The starting design is a nanobody (VHH) directed at a cyanovirin-N domain-containing protein from leotiomyceta.

Target sequence: MHFQTLLPAAVLLLATTVQGAHITWKRHSTNTCNDSGGQWHQATPGQCNALSETDRAIEIYVDDRNCNFVAYANQGCTGAVQHKYHGRGCHDMRSNDWSLRMEC

Starting nanobody: QVQLQESGGGLEQPGGSLRLSCATSGVPFSLLNPGWYRQAPGKQRELVATFEDEETIRYADFVEGRFTISRDNAKNTVYLQMNGLRPEDTAVYYCHALLLNEATLRVYEYWGQGTQVTVSS

Modelled complex:
């Protein structure tokens, strides 16, 4: 004898939401982040950030352990995933990265 | 108003030493991650050394153990001890600091006016 128990879908959605997730970062024209770099930016989940051919590295100042900064082969965060960056510090972009999106 | 004021630059011989100082004001020093950059004529401004937090320091590769960054929290001052000076170390040295607003996670960046270091033969 089995009873089907309905679990509220809202409980599952609350368990998967990431609130306050944050990556503070900048672009660099050297692969060592030893140039002074561009402006500091705050990434938000799902926002696509364009890269250019002069972007050789990214620097992460504030990171979120539950998230990656995912690099894509094409603009608009499309194409093959090239790399997943996480952790504070300088990240040499050795791949063909043309866009970045914070994914949690 | 955050202010950074460098001192201690000057003329030195190859192999000599200098100690740069940067006095900070306008914000509690504990909120800053201070560091040093330099810029030679016709070159891009480049990192020399920086605190990334109170315990973590990053040096540029060209430092090769010759320079040491330190801080005195009681004096709100960051230092750069420069030993084994070479002619290629000739540059304007800038104090730099990052300020993290922990409520918004915004980062603010501040620069001093620079102090000249000249190493001649």
């Amino acid at each position: 004898m089995h009873f089907q128990t309905l679990l509220p879908a809202a409980v599952l959605l609350l368990a998967t939401t990431v609130q306050g997730a944050h990556i503070t970062w900048k672009r660099h024209s050297t692969n060592t982040c030893n140039d002074s770099g561009g402006q500091w930016h705050q990434a938000t989940p799902g926002q696509c950030n364009a890269l250019s051919e002069t972007d050789r590295a990214i620097e992460i100042y504030v990171d979120d352990r539950n998230c990656n900064f995912v690099a894509y082969a094409n603009q608009g965060c499309t194409g093959a995933v090239q790399h997943k960056y996480h952790g504070r510090g300088c990240h040499d972009m050795r791949s063909n990265d043309w866009s970045l999106r914070m994914e949690c | 108003q955050v202010q950074l004021q460098e001192s201690g630059g000057g003329l030195e011989q190859p192999g000599g030493s200098l100690r740069l100082s940067c006095a900070t004001s306008g914000v509690p020093f504990s909120l800053l991650n201070p560091g040093w950059y330099r810029q030679a004529p016709g070159k891009q401004r480049e990192l020399v050394a920086t605190f990334e937090d109170e315990e973590t320091i990053r040096y540029a590769d060209f430092v090769e153990g010759r320079f040491t960054i330190s801080r005195d929290n009681a004096k709100n001052t960051v230092y750069l001890q420069m030993n084994g000076l070479r002619p290629e170390d000739t540059a304007v040295y800038y104090c730099h600091a990052l300020l993290l607003n922990e409520a918004t996670l915004r980062v603010y960046e501040y620069w001093g006016q620079g102090t000249q270091v000249t190493v001649s033969s």

All structures and binding outcomes here are computed, and none comes from an experiment. Numbering is sequential along each chain rather than by an antibody scheme, and residues belong to the nanobody unless marked as the target's.

CDR3 lies across the target's strands, with L98, L100, L105 and V107 covering a patch formed by target H22, T24, W40, Y61 and V62. Beside them, E109 forms a salt bridge with target K26. N33 in CDR1 hydrogen-bonds to target Y61. In CDR2, R58 pairs with target E59, while E52 sits near that same negative charge. Framework residues Y37, Q44, L47 and W111 meet the target loop carrying S29, N34 and S36.

## Mutant 1: V107I

V107I in CDR3 is predicted to bind about as tightly as the starting design, which remains the running best. Isoleucine rests against target T24, W40 and Y61 just as valine does, so the extra carbon appears to be tolerated without adding much. A new backbone hydrogen bond between R45 and target S36 brings no evident benefit.

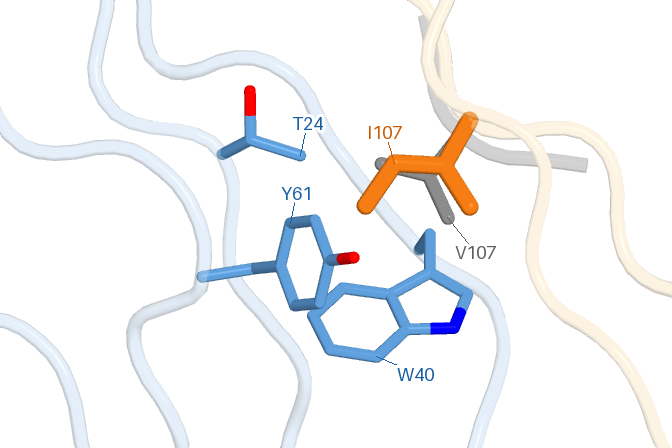
V107I beside target T24, W40 and Y61, with the old side chain gray, the new one orange and target residues blue. Throughout, dashed lines are the polar contacts of just the one model drawn; the description keeps to bonds found in a majority of the models.

## Mutant 2: R58L/L98D/L105G

R58L/L98D/L105G is predicted to diminish binding greatly, and no reliable bound arrangement emerges. Leucine cannot reproduce the polar bonds from R58 to target T32, N34 and E59. Aspartate puts a charge where L98 meets target W40 and Y61, and glycine removes the side chain covering target H22 and V62. Any of these could contribute.

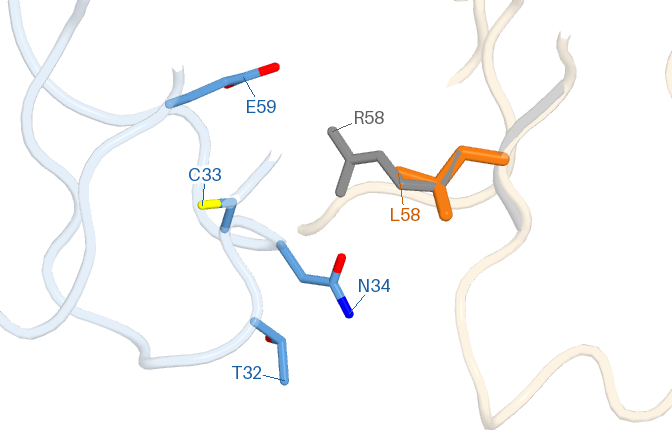
R58L, superimposed on the earlier design's pose, with target T32, C33, N34 and E59.

## Mutant 3: N33D/R106Q

N33D/R106Q is predicted to bind more tightly and becomes the running best. D33 keeps the hydrogen bond to target Y61, now also packs against that residue, and adds a salt bridge with target R88 that neutral asparagine cannot make. Position 106 in CDR3 only grazes target Q42 before and after. The contacts point toward D33, though the two changes are not tested separately.

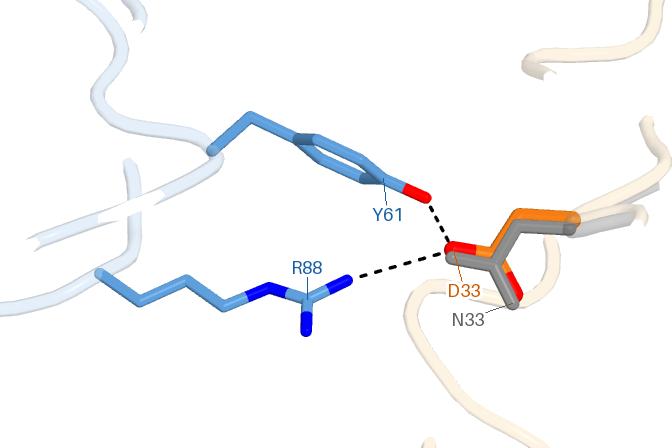
N33D with target Y61 and R88.

## Mutant 4: D33P/L105I

With D33P/L105I, the nanobody is predicted to bind much more weakly, and its placement becomes uncertain. Proline lacks the carboxylate that engages target Y61 and R88, and it may distort CDR1. Isoleucine branches closer to the backbone than leucine and may fit less well against target H22 and V62.

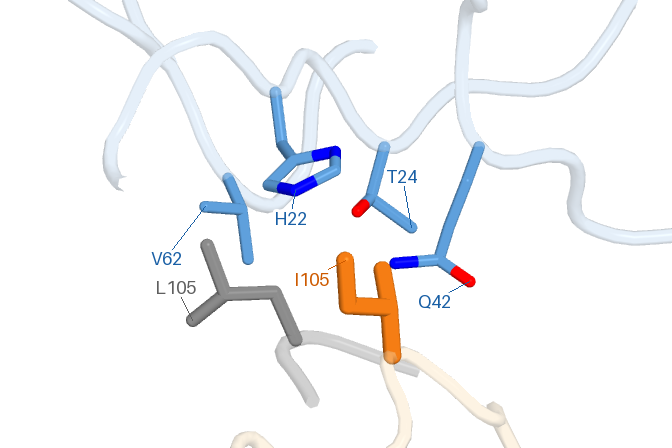
L105I, overlaid on the earlier design's pose, with target H22, T24, Q42 and V62.

## Mutant 5: E52Q/D53I/R58F

E52Q/D53I/R58F, all in CDR2, is predicted to diminish binding sharply. There is no dependable model of the complex, so only the old contacts offer clues. Glutamine should ease repulsion from target E59, and D53 has little contact to lose. Phenylalanine, however, cannot replace the bonds from R58 to target T32, C33, N34 and E59, a plausible but unproven cause.

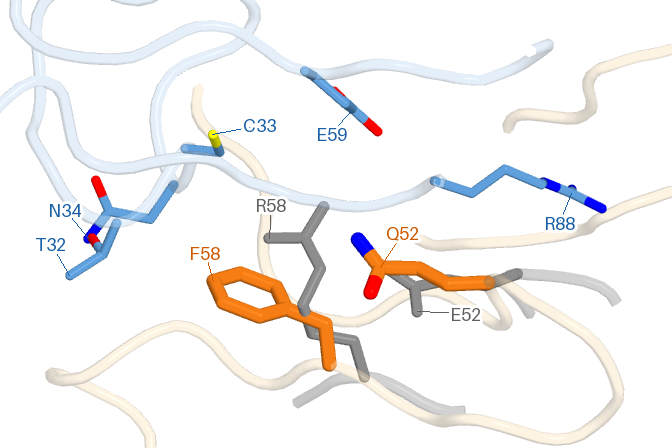
R58F and E52Q with target T32, C33, N34, E59 and R88.

## Mutant 6: L98G

L98G is predicted to bind more weakly. Leucine lies against the rings of target W40 and Y61, whereas glycine scarcely reaches the tyrosine. D33 also loses its packing on target Y61, suggesting that L98 both covers the aromatic patch and supports neighboring contacts.

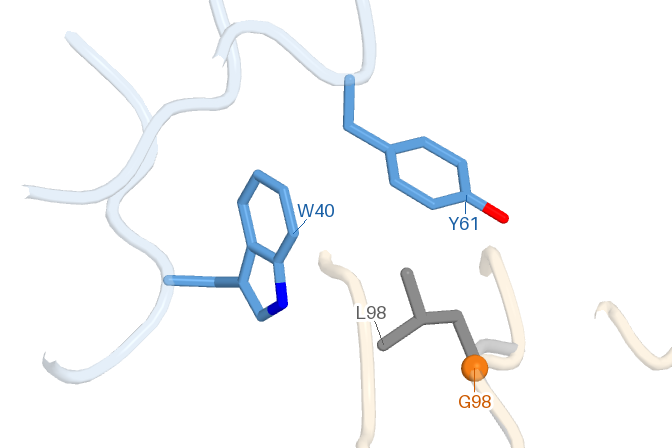
L98G with target W40 and Y61.

## Mutant 7: E52M

E52M leaves predicted binding essentially unchanged and is not kept. Methionine removes the negative charge near target E59 and preserves the backbone hydrogen bond to target R88, while L100 loses its packing on target Y61. Removing the like charge is apparently not enough in itself.

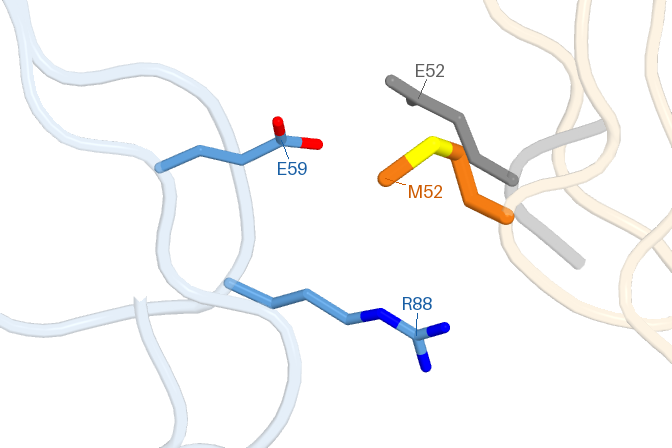
E52M with target E59 and R88.

## Mutant 8: E109K

The charge reversal E109K is predicted to diminish binding greatly, leaving no trustworthy pose. In the running best, E109 pairs with target K26 and leans on target W40. Lysine would turn that attraction into repulsion, which probably explains why this single change costs so much.

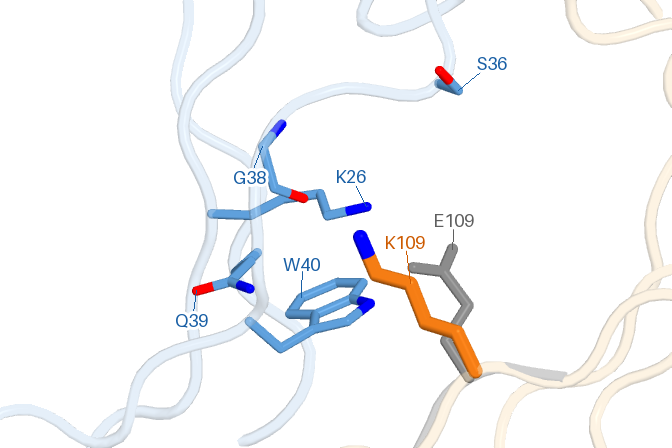
E109K, placed on the earlier design's pose, with target K26, S36, G38, Q39 and W40.

## Mutant 9: T104A

T104A in CDR3 is predicted to bind more weakly. The backbone hydrogen bond to target Q42 disappears, as does the packing of W111 on target S36. Alanine has the same backbone groups, so the effect is likely indirect: threonine may help hold the loop in shape.

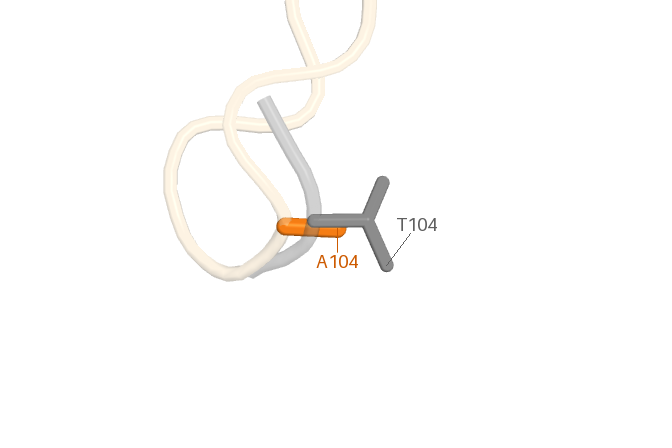
T104A, with no target residue near enough to be drawn.

## Mutant 10: D53W

D53W is predicted to boost binding and is carried forward. Aspartate only brushes target R88, but the broad indole ring settles against target R88 and G89. This packing seems to outweigh the loss of the D33 salt bridge and the E52 backbone bond to target R88, along with the bond from R58 to the backbone of target C33.

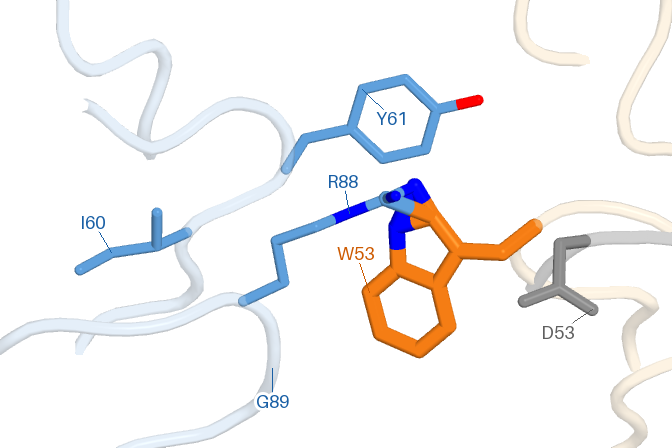
D53W with target I60, Y61, R88 and G89.

## Mutant 11: E52Y

E52Y is predicted to bind more tightly, making it the new running best. Tyrosine replaces the like-charge encounter with target E59 with a hydrogen bond, and W53 gains a hydrogen bond to the backbone of target Y61. The contrast with methionine suggests that giving the target's glutamate a partner matters, although methionine is tested without W53.

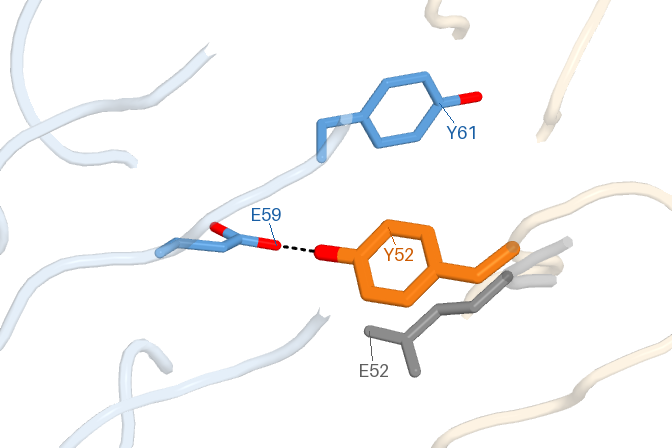
E52Y with target E59 and Y61.

## Mutant 12: F29L/Y52R/A103V

F29L/Y52R/A103V is predicted to boost binding, and all three changes are kept. R52 forms a salt bridge with target E59 in place of the tyrosine's hydrogen bond, and it also lies against target Y61. Positions 29 in CDR1 and 103 in CDR3 make no lasting target contact in either form. Charge pairing is a reasonable explanation, but effects on loop shape cannot be excluded.

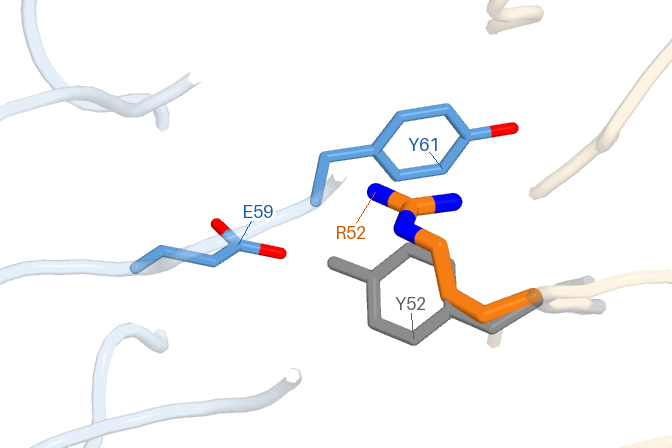
Y52R with target E59 and Y61.

## Mutant 13: L98F

L98F is predicted to bind much more weakly. Phenylalanine keeps contact with target W40 but loses target Y61. E109 gains a hydrogen bond to target W40, while R58 loses its bonds to target T32 and N34. The rigid ring may fit poorly in leucine's space and shift the wider interface.

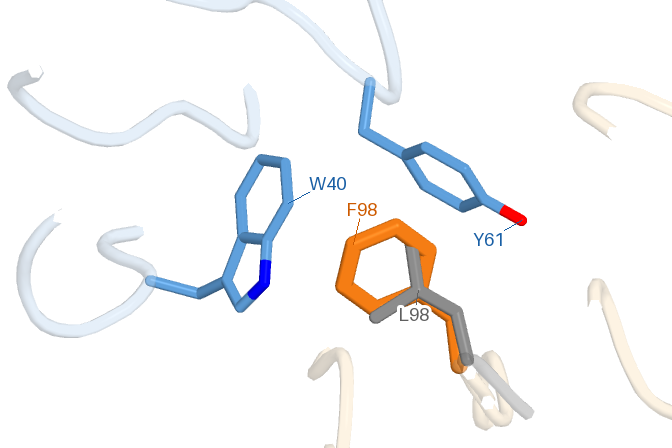
L98F with target W40 and Y61.

## Mutant 14: W53D

Restoring the starting residue with W53D is predicted to diminish binding. Tryptophan's packing on target Y61 and R88 and its bond to the target backbone give way to a marginal contact with the arginine. R58 also loses its bond to target N34. The large ring evidently still helps with R52 beside it.

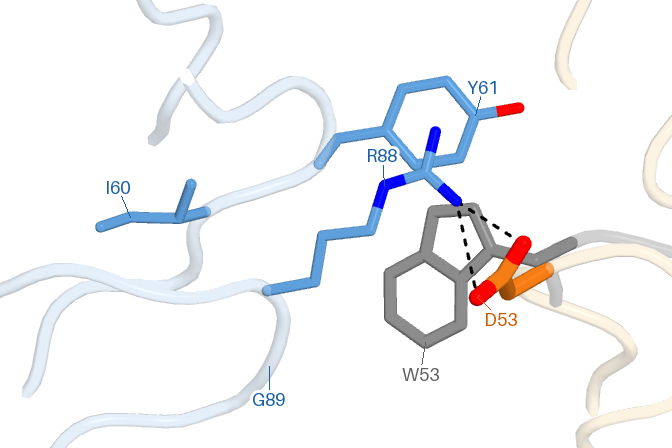
W53D with target I60, Y61, R88 and G89.

## Mutant 15: D33Y/L98Y/L100F

D33Y/L98Y/L100F is predicted to bind far more weakly and cannot be positioned with confidence. All three original residues touch target Y61, so adding three aromatic rings may overcrowd it. That agrees with L98F, though the individual effects remain unresolved.

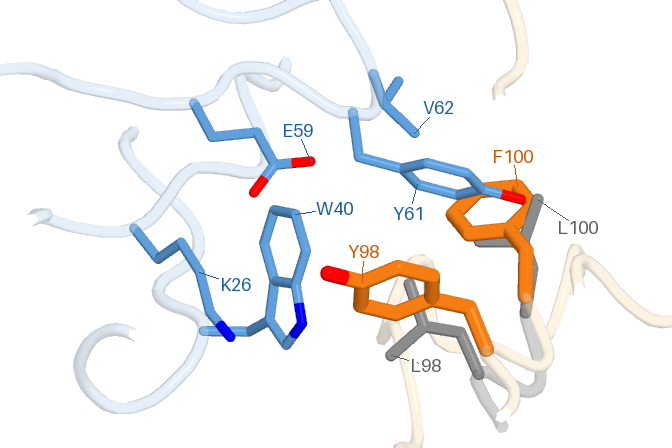
L98Y and L100F with target K26, W40, E59, Y61 and V62.

## Mutant 16: R52H

R52H is predicted to diminish binding. Histidine, shorter and mostly neutral, hardly reaches target E59 and gives up the packing on target Y61, while W53 loses its bond to that tyrosine's backbone. A new salt bridge from E54 to target R88 and a backbone bond from L105 to target Q42 do not compensate. This single change supports a role for arginine's reach and charge.

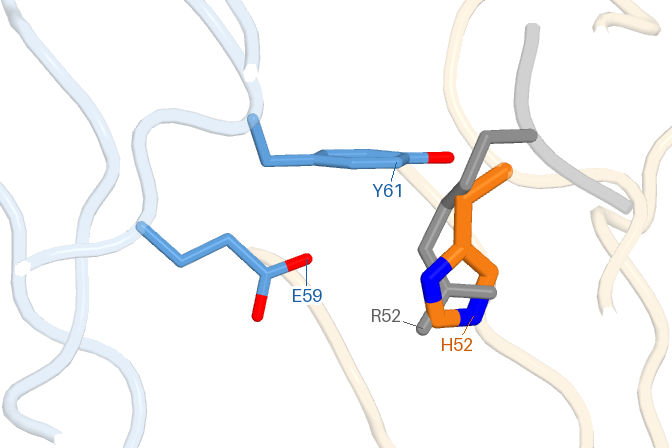
R52H with target E59 and Y61.

## Mutant 17: D33N/L98D/E109A

D33N/L98D/E109A is predicted to bind much more weakly. N33 keeps the hydrogen bond to target Y61 but not the packing, and A109 loses the salt bridge with target K26. D98 still touches target W40 and Y61 and even hydrogen-bonds to the tryptophan, but shielding its charge from water is probably costly. R52 and L100 also lose packing on target Y61 and V62, respectively.

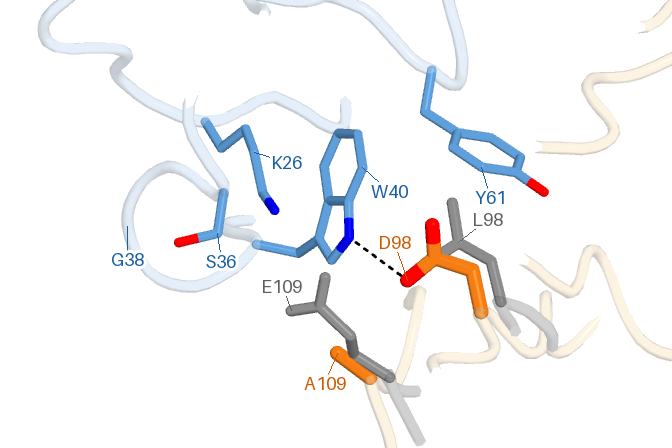
L98D and E109A with target K26, S36, G38, W40 and Y61.

## Mutant 18: D33G/R52V/R58I

D33G/R52V/R58I is predicted to diminish binding greatly, with no well-defined complex. Together the changes remove the side chains that hydrogen-bond to target Y61, pair with target E59 and hold the target loop from T32 to N34. Glycine and branched hydrocarbons offer no polar substitutes.

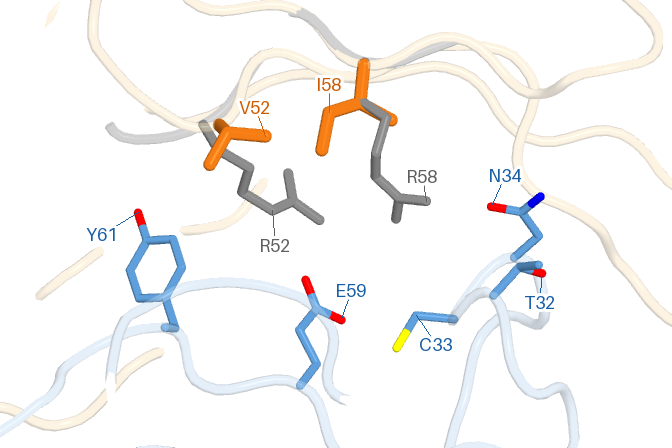
R58I and R52V, superimposed on the earlier design's pose, with target T32, C33, N34, E59 and Y61.

## The final design and what the target favors

The best design overall is mutant 12, which carries F29L/N33D/E52R/D53W/A103V/R106Q relative to the start. It is predicted to bind much more tightly than the starting design, with a confidently modelled interface.

Final nanobody: QVQLQESGGGLEQPGGSLRLSCATSGVPLSLLDPGWYRQAPGKQRELVATFRWEETIRYADFVEGRFTISRDNAKNTVYLQMNGLRPEDTAVYYCHALLLNEVTLQVYEYWGQGTQVTVSS

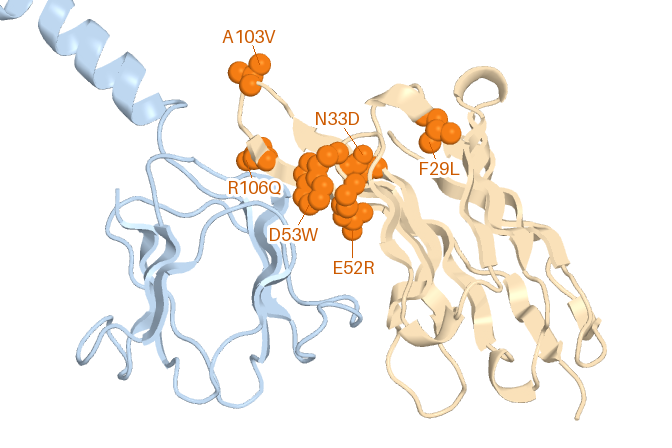
The whole final complex, with the target pale blue, the nanobody pale orange and side chains that differ from the start as orange spheres.

The predictions favor aliphatic side chains over the patch around target W40 and Y61, supplied by L98, L100 and V107. Position 98 prefers leucine to either glycine or phenylalanine, while position 107 also accepts isoleucine. Nearby, threonine is favored over alanine at 104.

Around this patch, they favor matched charges and hydrogen bonds: glutamate at 109 for target K26, arginine at 52 for target E59, and tryptophan at 53 to bond to the backbone of target Y61 and pack on target R88. Aspartate at 33 facing target Y61 and arginine at 58 on the target loop from T32 to N34 also appear worth keeping, though both are only changed in combination. The predictions argue against a positive charge at 109, a gap or an aromatic ring at 98, and stripping out several polar contacts at once.